# Changes to a minibinder against an iron superoxide dismutase

The target is superoxide dismutase [Fe] from Mycobacterium tuberculosis.

Target sequence: MAEYTLPDLDWDYGALEPHISGQINELHHSKHHATYVKGANDAVAKLEEARAKEDHSAILLNEKNLAFNLAGHVNHTIWWKNLSPNGGDKPTGELAAAIADAFGSFDKFRAQFHAAATTVQGSGWAALGWDTLGNKLLIFQVYDHQTNFPLGIVPLLLLDMWEHAFYLQYKNVKVDFAKAFWNVVNWADVQSRYAAATSQTKGLIFG

Starting binder, the first template: EVFDVEDFDGLNPDQIPHIAWDFFLFDLANNGLPDQIDLSDPAVRARAEEFIDFLIEEAGMTREEAERFFADKAAEYRRLR

The two are predicted to dock like this:
Amino acid sequence: MAEYTLPDLDWDYGALEPHISGQINELHHSKHHATYVKGANDAVAKLEEARAKEDHSAILLNEKNLAFNLAGHVNHTIWWKNLSPNGGDKPTGELAAAIADAFGSFDKFRAQFHAAATTVQGSGWAALGWDTLGNKLLIFQVYDHQTNFPLGIVPLLLLDMWEHAFYLQYKNVKVDFAKAFWNVVNWADVQSRYAAATSQTKGLIFG
Amino acid sequence: EVFDVEDFDGLNPDQIPHIAWDFFLFDLANNGLPDQIDLSDPAVRARAEEFIDFLIEEAGMTREEAERFFADKAAEYRRLR
């Protein structure tokens, strides 16, 4: 059975300086993300063992562990791809048009996304996603990794608002982290995710 | 062991509590414990004590400082959840 694995980054840990420090990226990737990968694999293995033994007495624990750790793994897999040392500026093409259509303008999109990011209480994320049922872009907040996430949404852009994502550099000034984020957004990645979401999920959810 | 001291190598003492807090949340999540950090649950209290002890030992906090840190972080976490 294929296991989840910790992906390599496309850039060196220090490549996002001065916006996101190499110290943050190294701890975040090599410890936090690695923990989610291990936790997701362990949860799947425990569920397989439970099925083989016909013993579901730990089902509550195993399913909670799966949700938390797999969501952590998925969100961080996207997170690293959403960032680039050559990032920043604005989206182009169909994504730019879709953002303007959904939110009125890129600036209005960014203001709403910033507000979502800076008002997450405790651990969580701000997200831009593709609603596969309604065929539109939405901004939403995620708590932890797996909670408050609307069903049927394909995430396109995530901003990690857990303290492990910013505290070593920005301390309690999370607004400065959220502002710095825009300088390193990999819009090419977000555009590719948008194109895949709109073309590959068409009609997936219908009613 | 909930907290691996090596994960905190090179951190200033004022940084340690914030990084440790996220590991505390991982520990609760991976043990199926209430996501509201419900201190009426003895398992949650025990893990909160382990966190507080870690802050005292590794971040050089007094018990009062560590308890205040924990209470503030828990209150923020519970808000609107």

Every structure and effect described here is a computed prediction, with no confirmation by experiment.

1. D22→H, in the binder's first helix, is predicted to destabilize the complex severely. In the template, D22 rests against target W162 and H164 and hydrogen bonds to both the side chain and backbone of H164. With histidine, the binder cannot be placed reliably, so there are no new contacts to read. A small, acidic hydrogen bond acceptor probably fits here in a way the larger ring cannot. The template keeps D22.

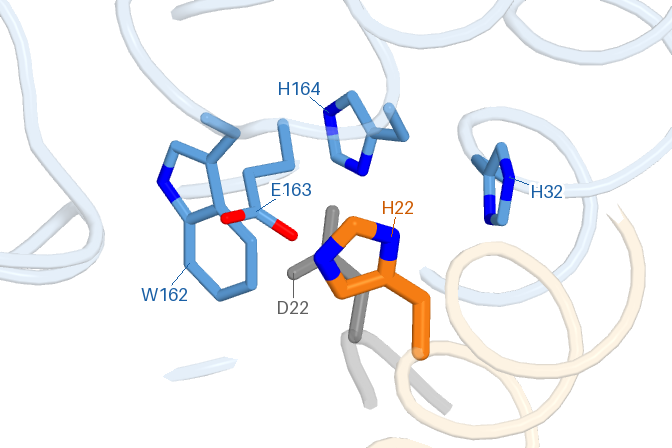
D22→H near target H32, W162, E163 and H164, with the old side chain in gray, the new one in orange and target residues in blue. Only one of the repeated predictions is pictured each time, with dashes for its possible hydrogen bonds; the text follows the consensus of the predictions, so the two can differ.

2. With G32→Q, in the loop after the first helix, computed binding goes down and the template stands. The glycine only grazes target L61, K64 and N65, and glutamine finds no lasting partner. Far along the chain, binder L80 gains contact with target Y143, while binder R81 loses both that contact and its hydrogen bond to the backbone of target Q121. The loop may need the backbone freedom of glycine.

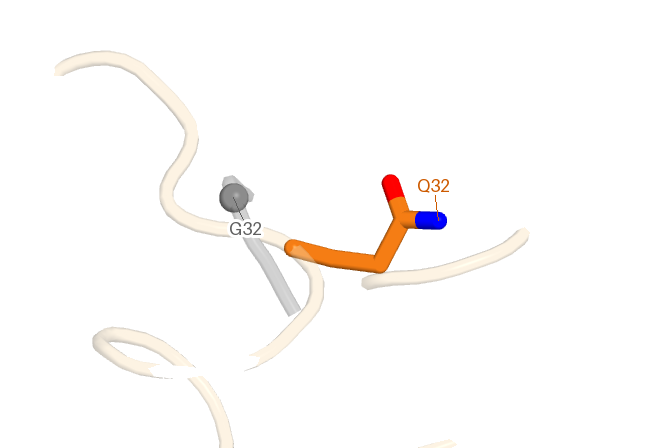
G32→Q, with the old binder laid onto the new pose and no target residue near enough to draw.

3. K73→N, in the binder's third helix, leaves computed binding about level. The lysine forms a salt bridge with target E163, which the shorter, neutral asparagine hardly reaches. Either that bridge adds little, or a new hydrogen bond from binder R79 to target Q121 makes up for it. The change is not kept.

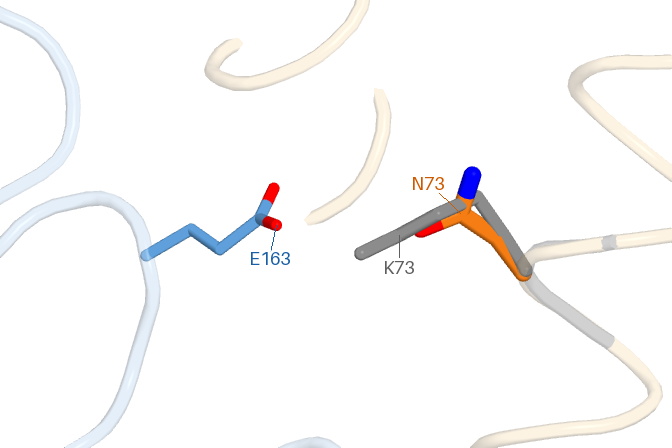
K73→N beside target E163.

4. The binder loop change G32→W is predicted to destabilize the complex and is set aside. Unlike glutamine, tryptophan does reach the target, lying against K46, L61 and N65. However, binder I19 loses contact with target L27 and H164, and the backbone of binder N30 loses its hydrogen bond to target N65. A polar and an aromatic side chain both do worse than glycine, which suggests that bulk here disturbs how the rest of the binder sits.

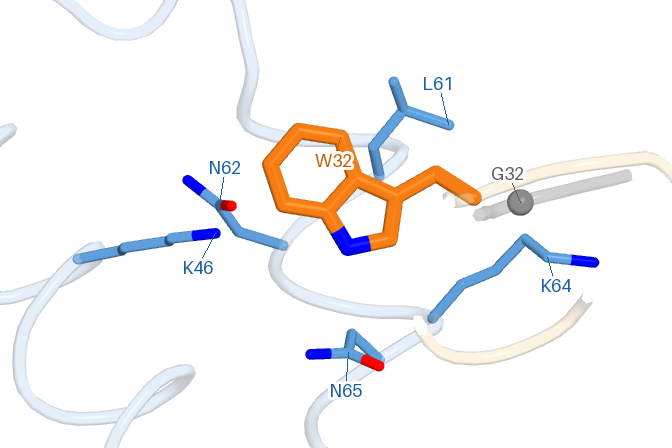
G32→W with target K46, L61, N62, K64 and N65.

5. Computed binding goes down sharply with H18→Y, in the binder's first helix. The histidine lies against target E163 and Y167 and hydrogen bonds to each. The tyrosine candidate yields no trustworthy arrangement of the two proteins. Tyrosine is also aromatic, but its polar group sits farther from the backbone and probably cannot reproduce those bonds. H18 stays.

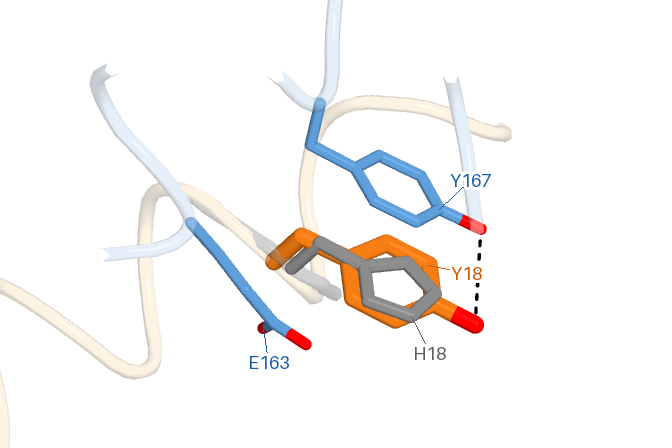
H18→Y beside target E163 and Y167.

6. A29→Y, late in the binder's first helix, makes no appreciable difference to predicted stability. Alanine touches target F68. Tyrosine keeps that contact, reaches target D144 with a hydrogen bond, and bonds through its backbone to target N65. Meanwhile binder R81 lets go of target Q121 and Y143, so gains and losses may cancel. The template is unchanged.

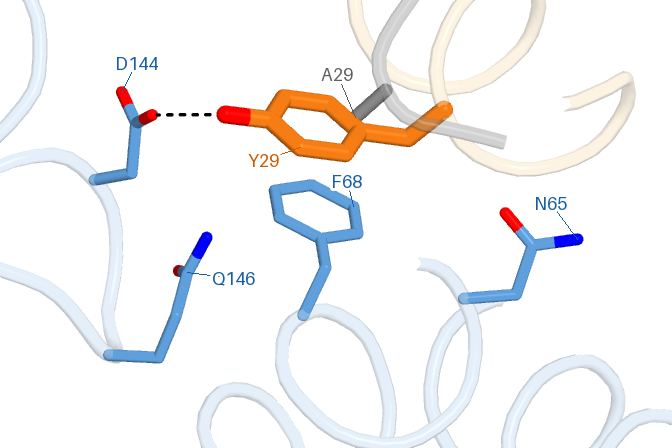
A29→Y among target N65, F68, D144 and Q146.

7. P34→L, in the loop after the binder's first helix, is predicted to stabilize the complex, and this candidate becomes the template. Proline has no consistent contact with the target, while leucine brushes F68 and D144. The backbone of binder G32 gains a hydrogen bond to target K64, and binder I19 slips off target H164. Since the leucine's own contact is light, the benefit may come partly from freeing the loop of proline's rigid ring.

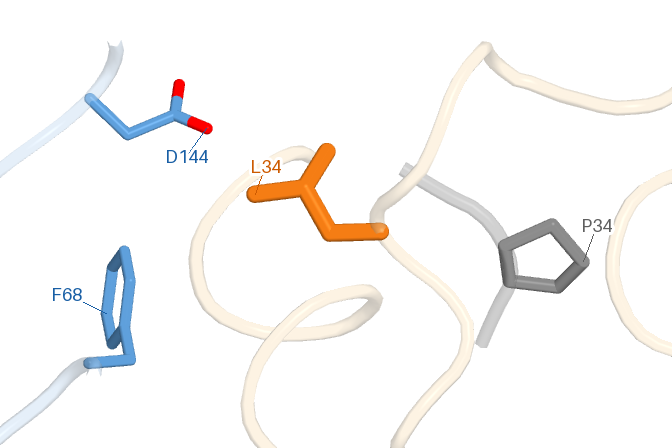
P34→L near target F68 and D144, with the old binder laid onto the new pose.

8. F26→M and A29→G come together in the binder's first helix, and computed binding goes up. F26 sits among the rings of target H32, Y36, F68, W162 and H164, whereas methionine settles against H32, T35 and Y36. Glycine gives up the alanine's packing against target F68, only skimming it and N65. Binder D4 gains a salt bridge to target K31, binder D7 meets target L27, and the backbone bond of binder G32 moves from target K64 to N65. Slimmer side chains may let the helix seat better, though neither change can be credited alone. Both enter the template.

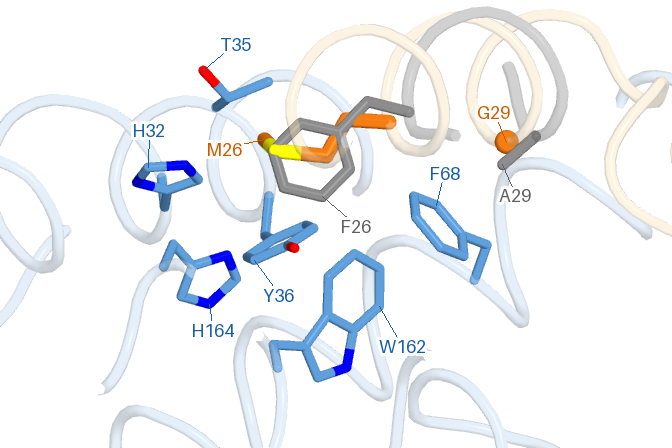
F26→M and A29→G with target H32, T35, Y36, F68, W162 and H164.

9. At the binder's C-terminus, R81→T has essentially no effect on computed binding. The arginine forms a salt bridge with target D144, leans on Y143 and hydrogen bonds to the backbones of Q121 and S123. Threonine holds none of these. Binder I19 and Y77 pick up contacts with target L27 and G122, respectively, but the contacts do not clearly explain why so much can be lost without cost. The template retains R81.

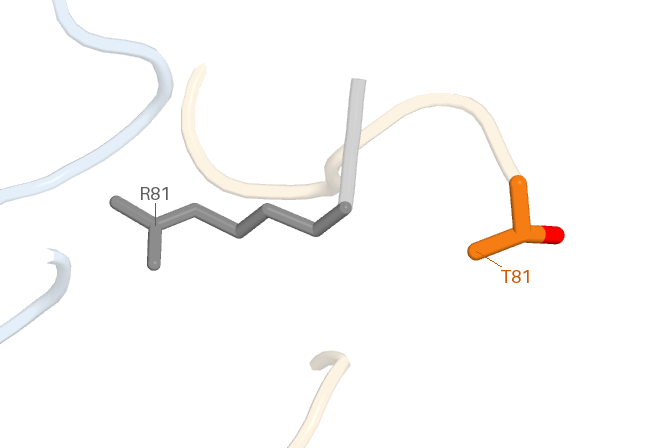
R81→T, with the old binder laid onto the new pose and no target residue close enough to show.

10. N30→Q, near the end of the binder's first helix, is predicted to be neutral and is not adopted. Glutamine is one carbon longer but carries the same amide, and it preserves the hydrogen bond to target N69 as well as the bond from its own backbone to target N65. That likely explains the tolerance, even though other contacts shift and binder D4 loses its salt bridge to target K31.

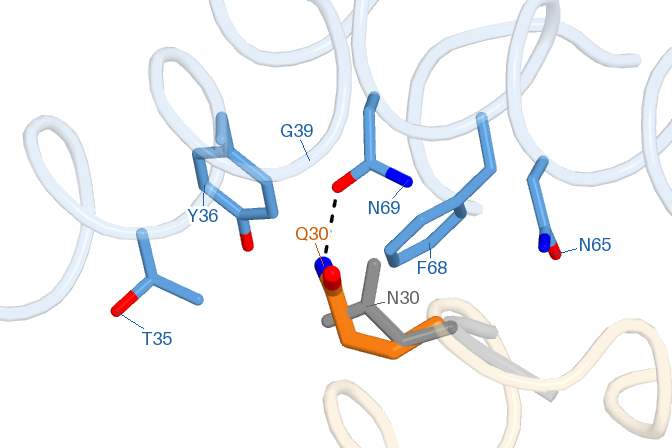
N30→Q with target T35, Y36, G39, N65, F68 and N69.

11. With L80→G, in the binder's tail, computed binding goes up, making this the new template. Leucine lies against target Q121, while glycine makes only glancing contact with target Y143. Next door, binder R81 adds a hydrogen bond to target S123, and the backbone of binder N31 gains one to target N65. A more flexible tail may let other residues settle into better positions.

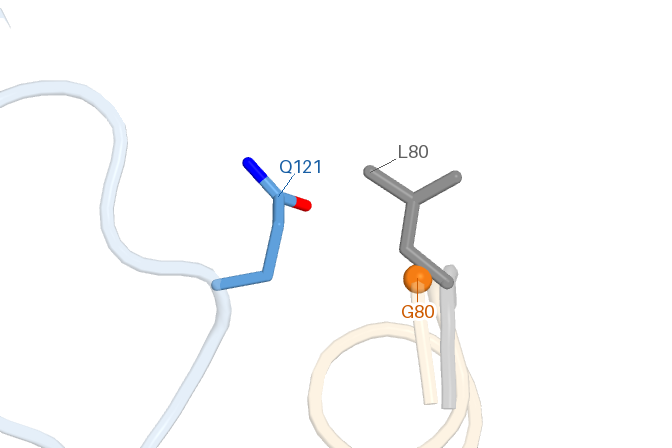
L80→G beside target Q121.

12. Pairing N30→Q in the first helix with R81→N in the tail leaves predicted stability where it is, and neither change is kept. Binder Q30 holds the bonds to target N65 and N69 and also touches T35. Binder N81 still rests on target Y143 but gives up the arginine's links to Q121, S123 and D144. As with threonine, the result suggests that those polar contacts at the chain's end contribute little.

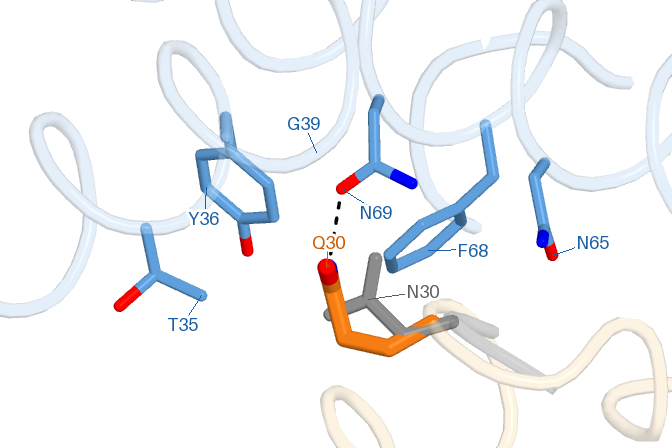
N30→Q in the paired candidate, with target T35, Y36, G39, N65, F68 and N69.

13. N30→Q alone, now on the template carrying G80, leaves computed binding about the same. The hydrogen bonds to target N65 and N69 persist, although binder N31 loses its backbone bond to N65 and binder R79 no longer lies against target Q121. Either amide appears to serve at this position, and the template continues with asparagine.

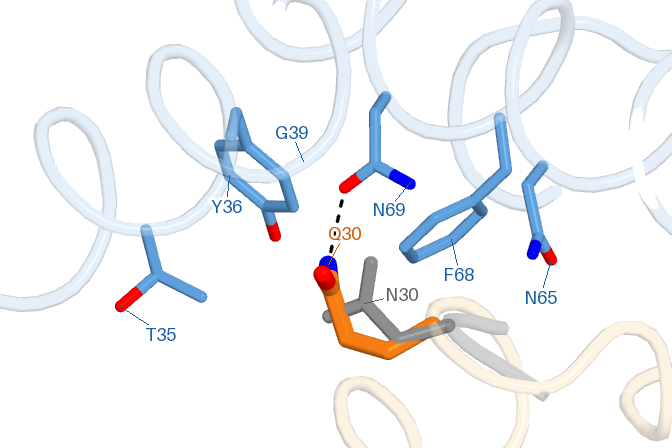
N30→Q as a single change, with target T35, Y36, G39, N65, F68 and N69.

14. R79→S, in the binder's tail, is predicted neither to stabilize nor to destabilize the complex. Arginine lies along target Q121 and hydrogen bonds to it, while serine scarcely reaches it. Binder M26 gains contact with target F68, and the backbone of binder G32 bonds to target K64. These gains may compensate, or the bond to Q121 may be worth little when water can take its place. The change is not carried forward.

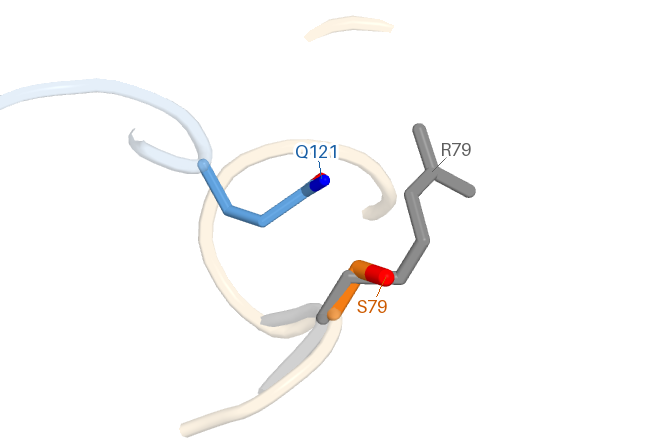
R79→S beside target Q121.

15. H18→R, in the binder's first helix, is predicted to destabilize the complex greatly, so the template stands. Arginine still lies against target E163 and Y167, and it adds a salt bridge to E163 and a hydrogen bond to target N172. But the histidine's hydrogen bond to Y167 is gone, as is the bond from binder Q15 to the backbone of target L168. Together with the tyrosine result, this suggests that the site depends on histidine's size and bonding geometry, which a complementary charge cannot replace.

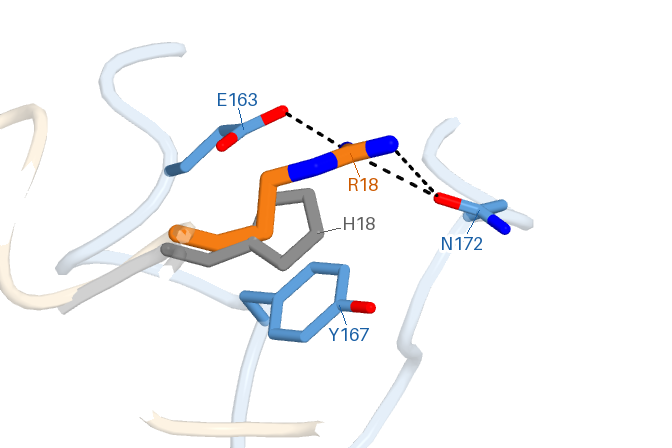
H18→R with target E163, Y167 and N172.

16. Computed binding holds steady with E76→L, in the binder's third helix. Glutamate touches target G122 and sits near the like charge of target E163. Leucine keeps the contact and removes the charge, while binder G80 gains a backbone bond to target Q121 and binder D4 loses its salt bridge to target K31. The repulsion may be mild, or its relief may be offset elsewhere. E76 remains in the template.

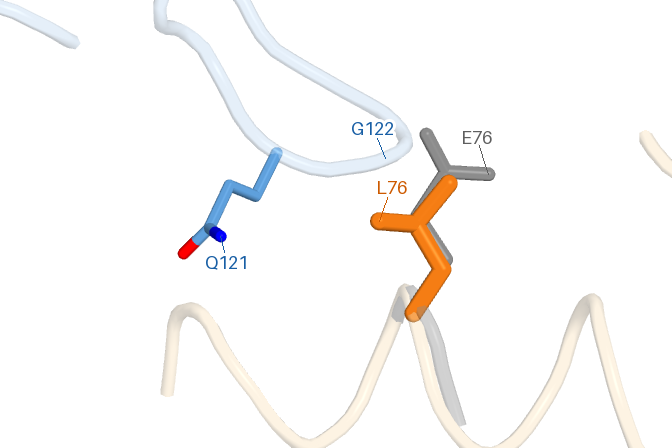
E76→L near target Q121 and G122.

17. When M26→Y and N31→W are made together in the binder's first helix, computed binding goes down steeply. Tyrosine hydrogen bonds to the backbone of target T35 and meets T35, Y36 and F68, but lacks methionine's contact with target H32. Tryptophan only grazes target L61 and N65, and the backbone bonds from binder positions 31 and 32 to N65 disappear. New salt bridges from binder D14 and D35 to target K171 and K64, respectively, do not rescue the candidate. The large rings may unseat this end of the helix, but their effects cannot be separated, and neither is kept.

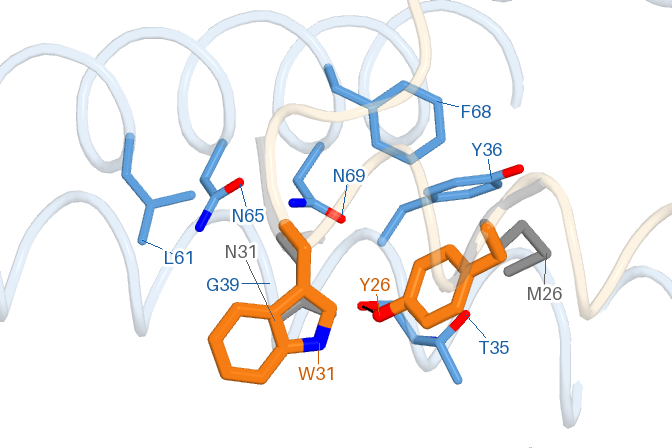
M26→Y and N31→W with target T35, Y36, G39, L61, N65, F68 and N69.

The best design overall is candidate 11, which carries F26→M, A29→G, P34→L and L80→G. Its computed binding is far above that of the starting binder, and its interface is predicted with confidence.

Final sequence: EVFDVEDFDGLNPDQIPHIAWDFFLMDLGNNGLLDQIDLSDPAVRARAEEFIDFLIEEAGMTREEAERFFADKAAEYRRGR

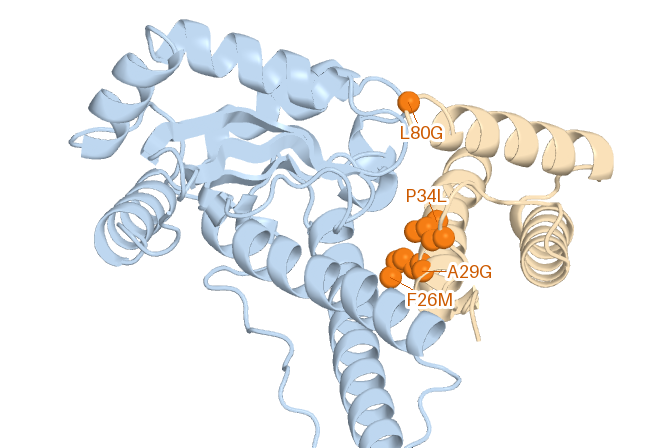
The whole final complex, with the target in pale blue, the binder in pale orange and the side chains that differ from the start as orange spheres.

Against this target, the predictions favor a binder anchored by compact, well-placed polar residues on its first helix: histidine at 18 for target E163 and Y167, and aspartate at 22 for target W162 and H164. Around them, hydrophobic binder residues L11 and I19 cover target L168, F23 meets target H32 and L25 meets target W162, although no candidate tests these positions. At binder position 30, either asparagine or glutamine supplies an amide for target N69.

Where the helix ends and runs past target N65 and F68, the predictions favor slim or flexible residues: methionine at 26 paired with glycine at 29, glycine at 32, and leucine over proline at 34. In the tail they prefer glycine to leucine at 80, while the charged residues at 73, 76, 79 and 81 all tolerate the replacements tried. They argue against enlarging binder H18 or D22, adding a bulky side chain at 32, or placing large aromatic rings at 26 and 31 together, even when such changes create new contacts.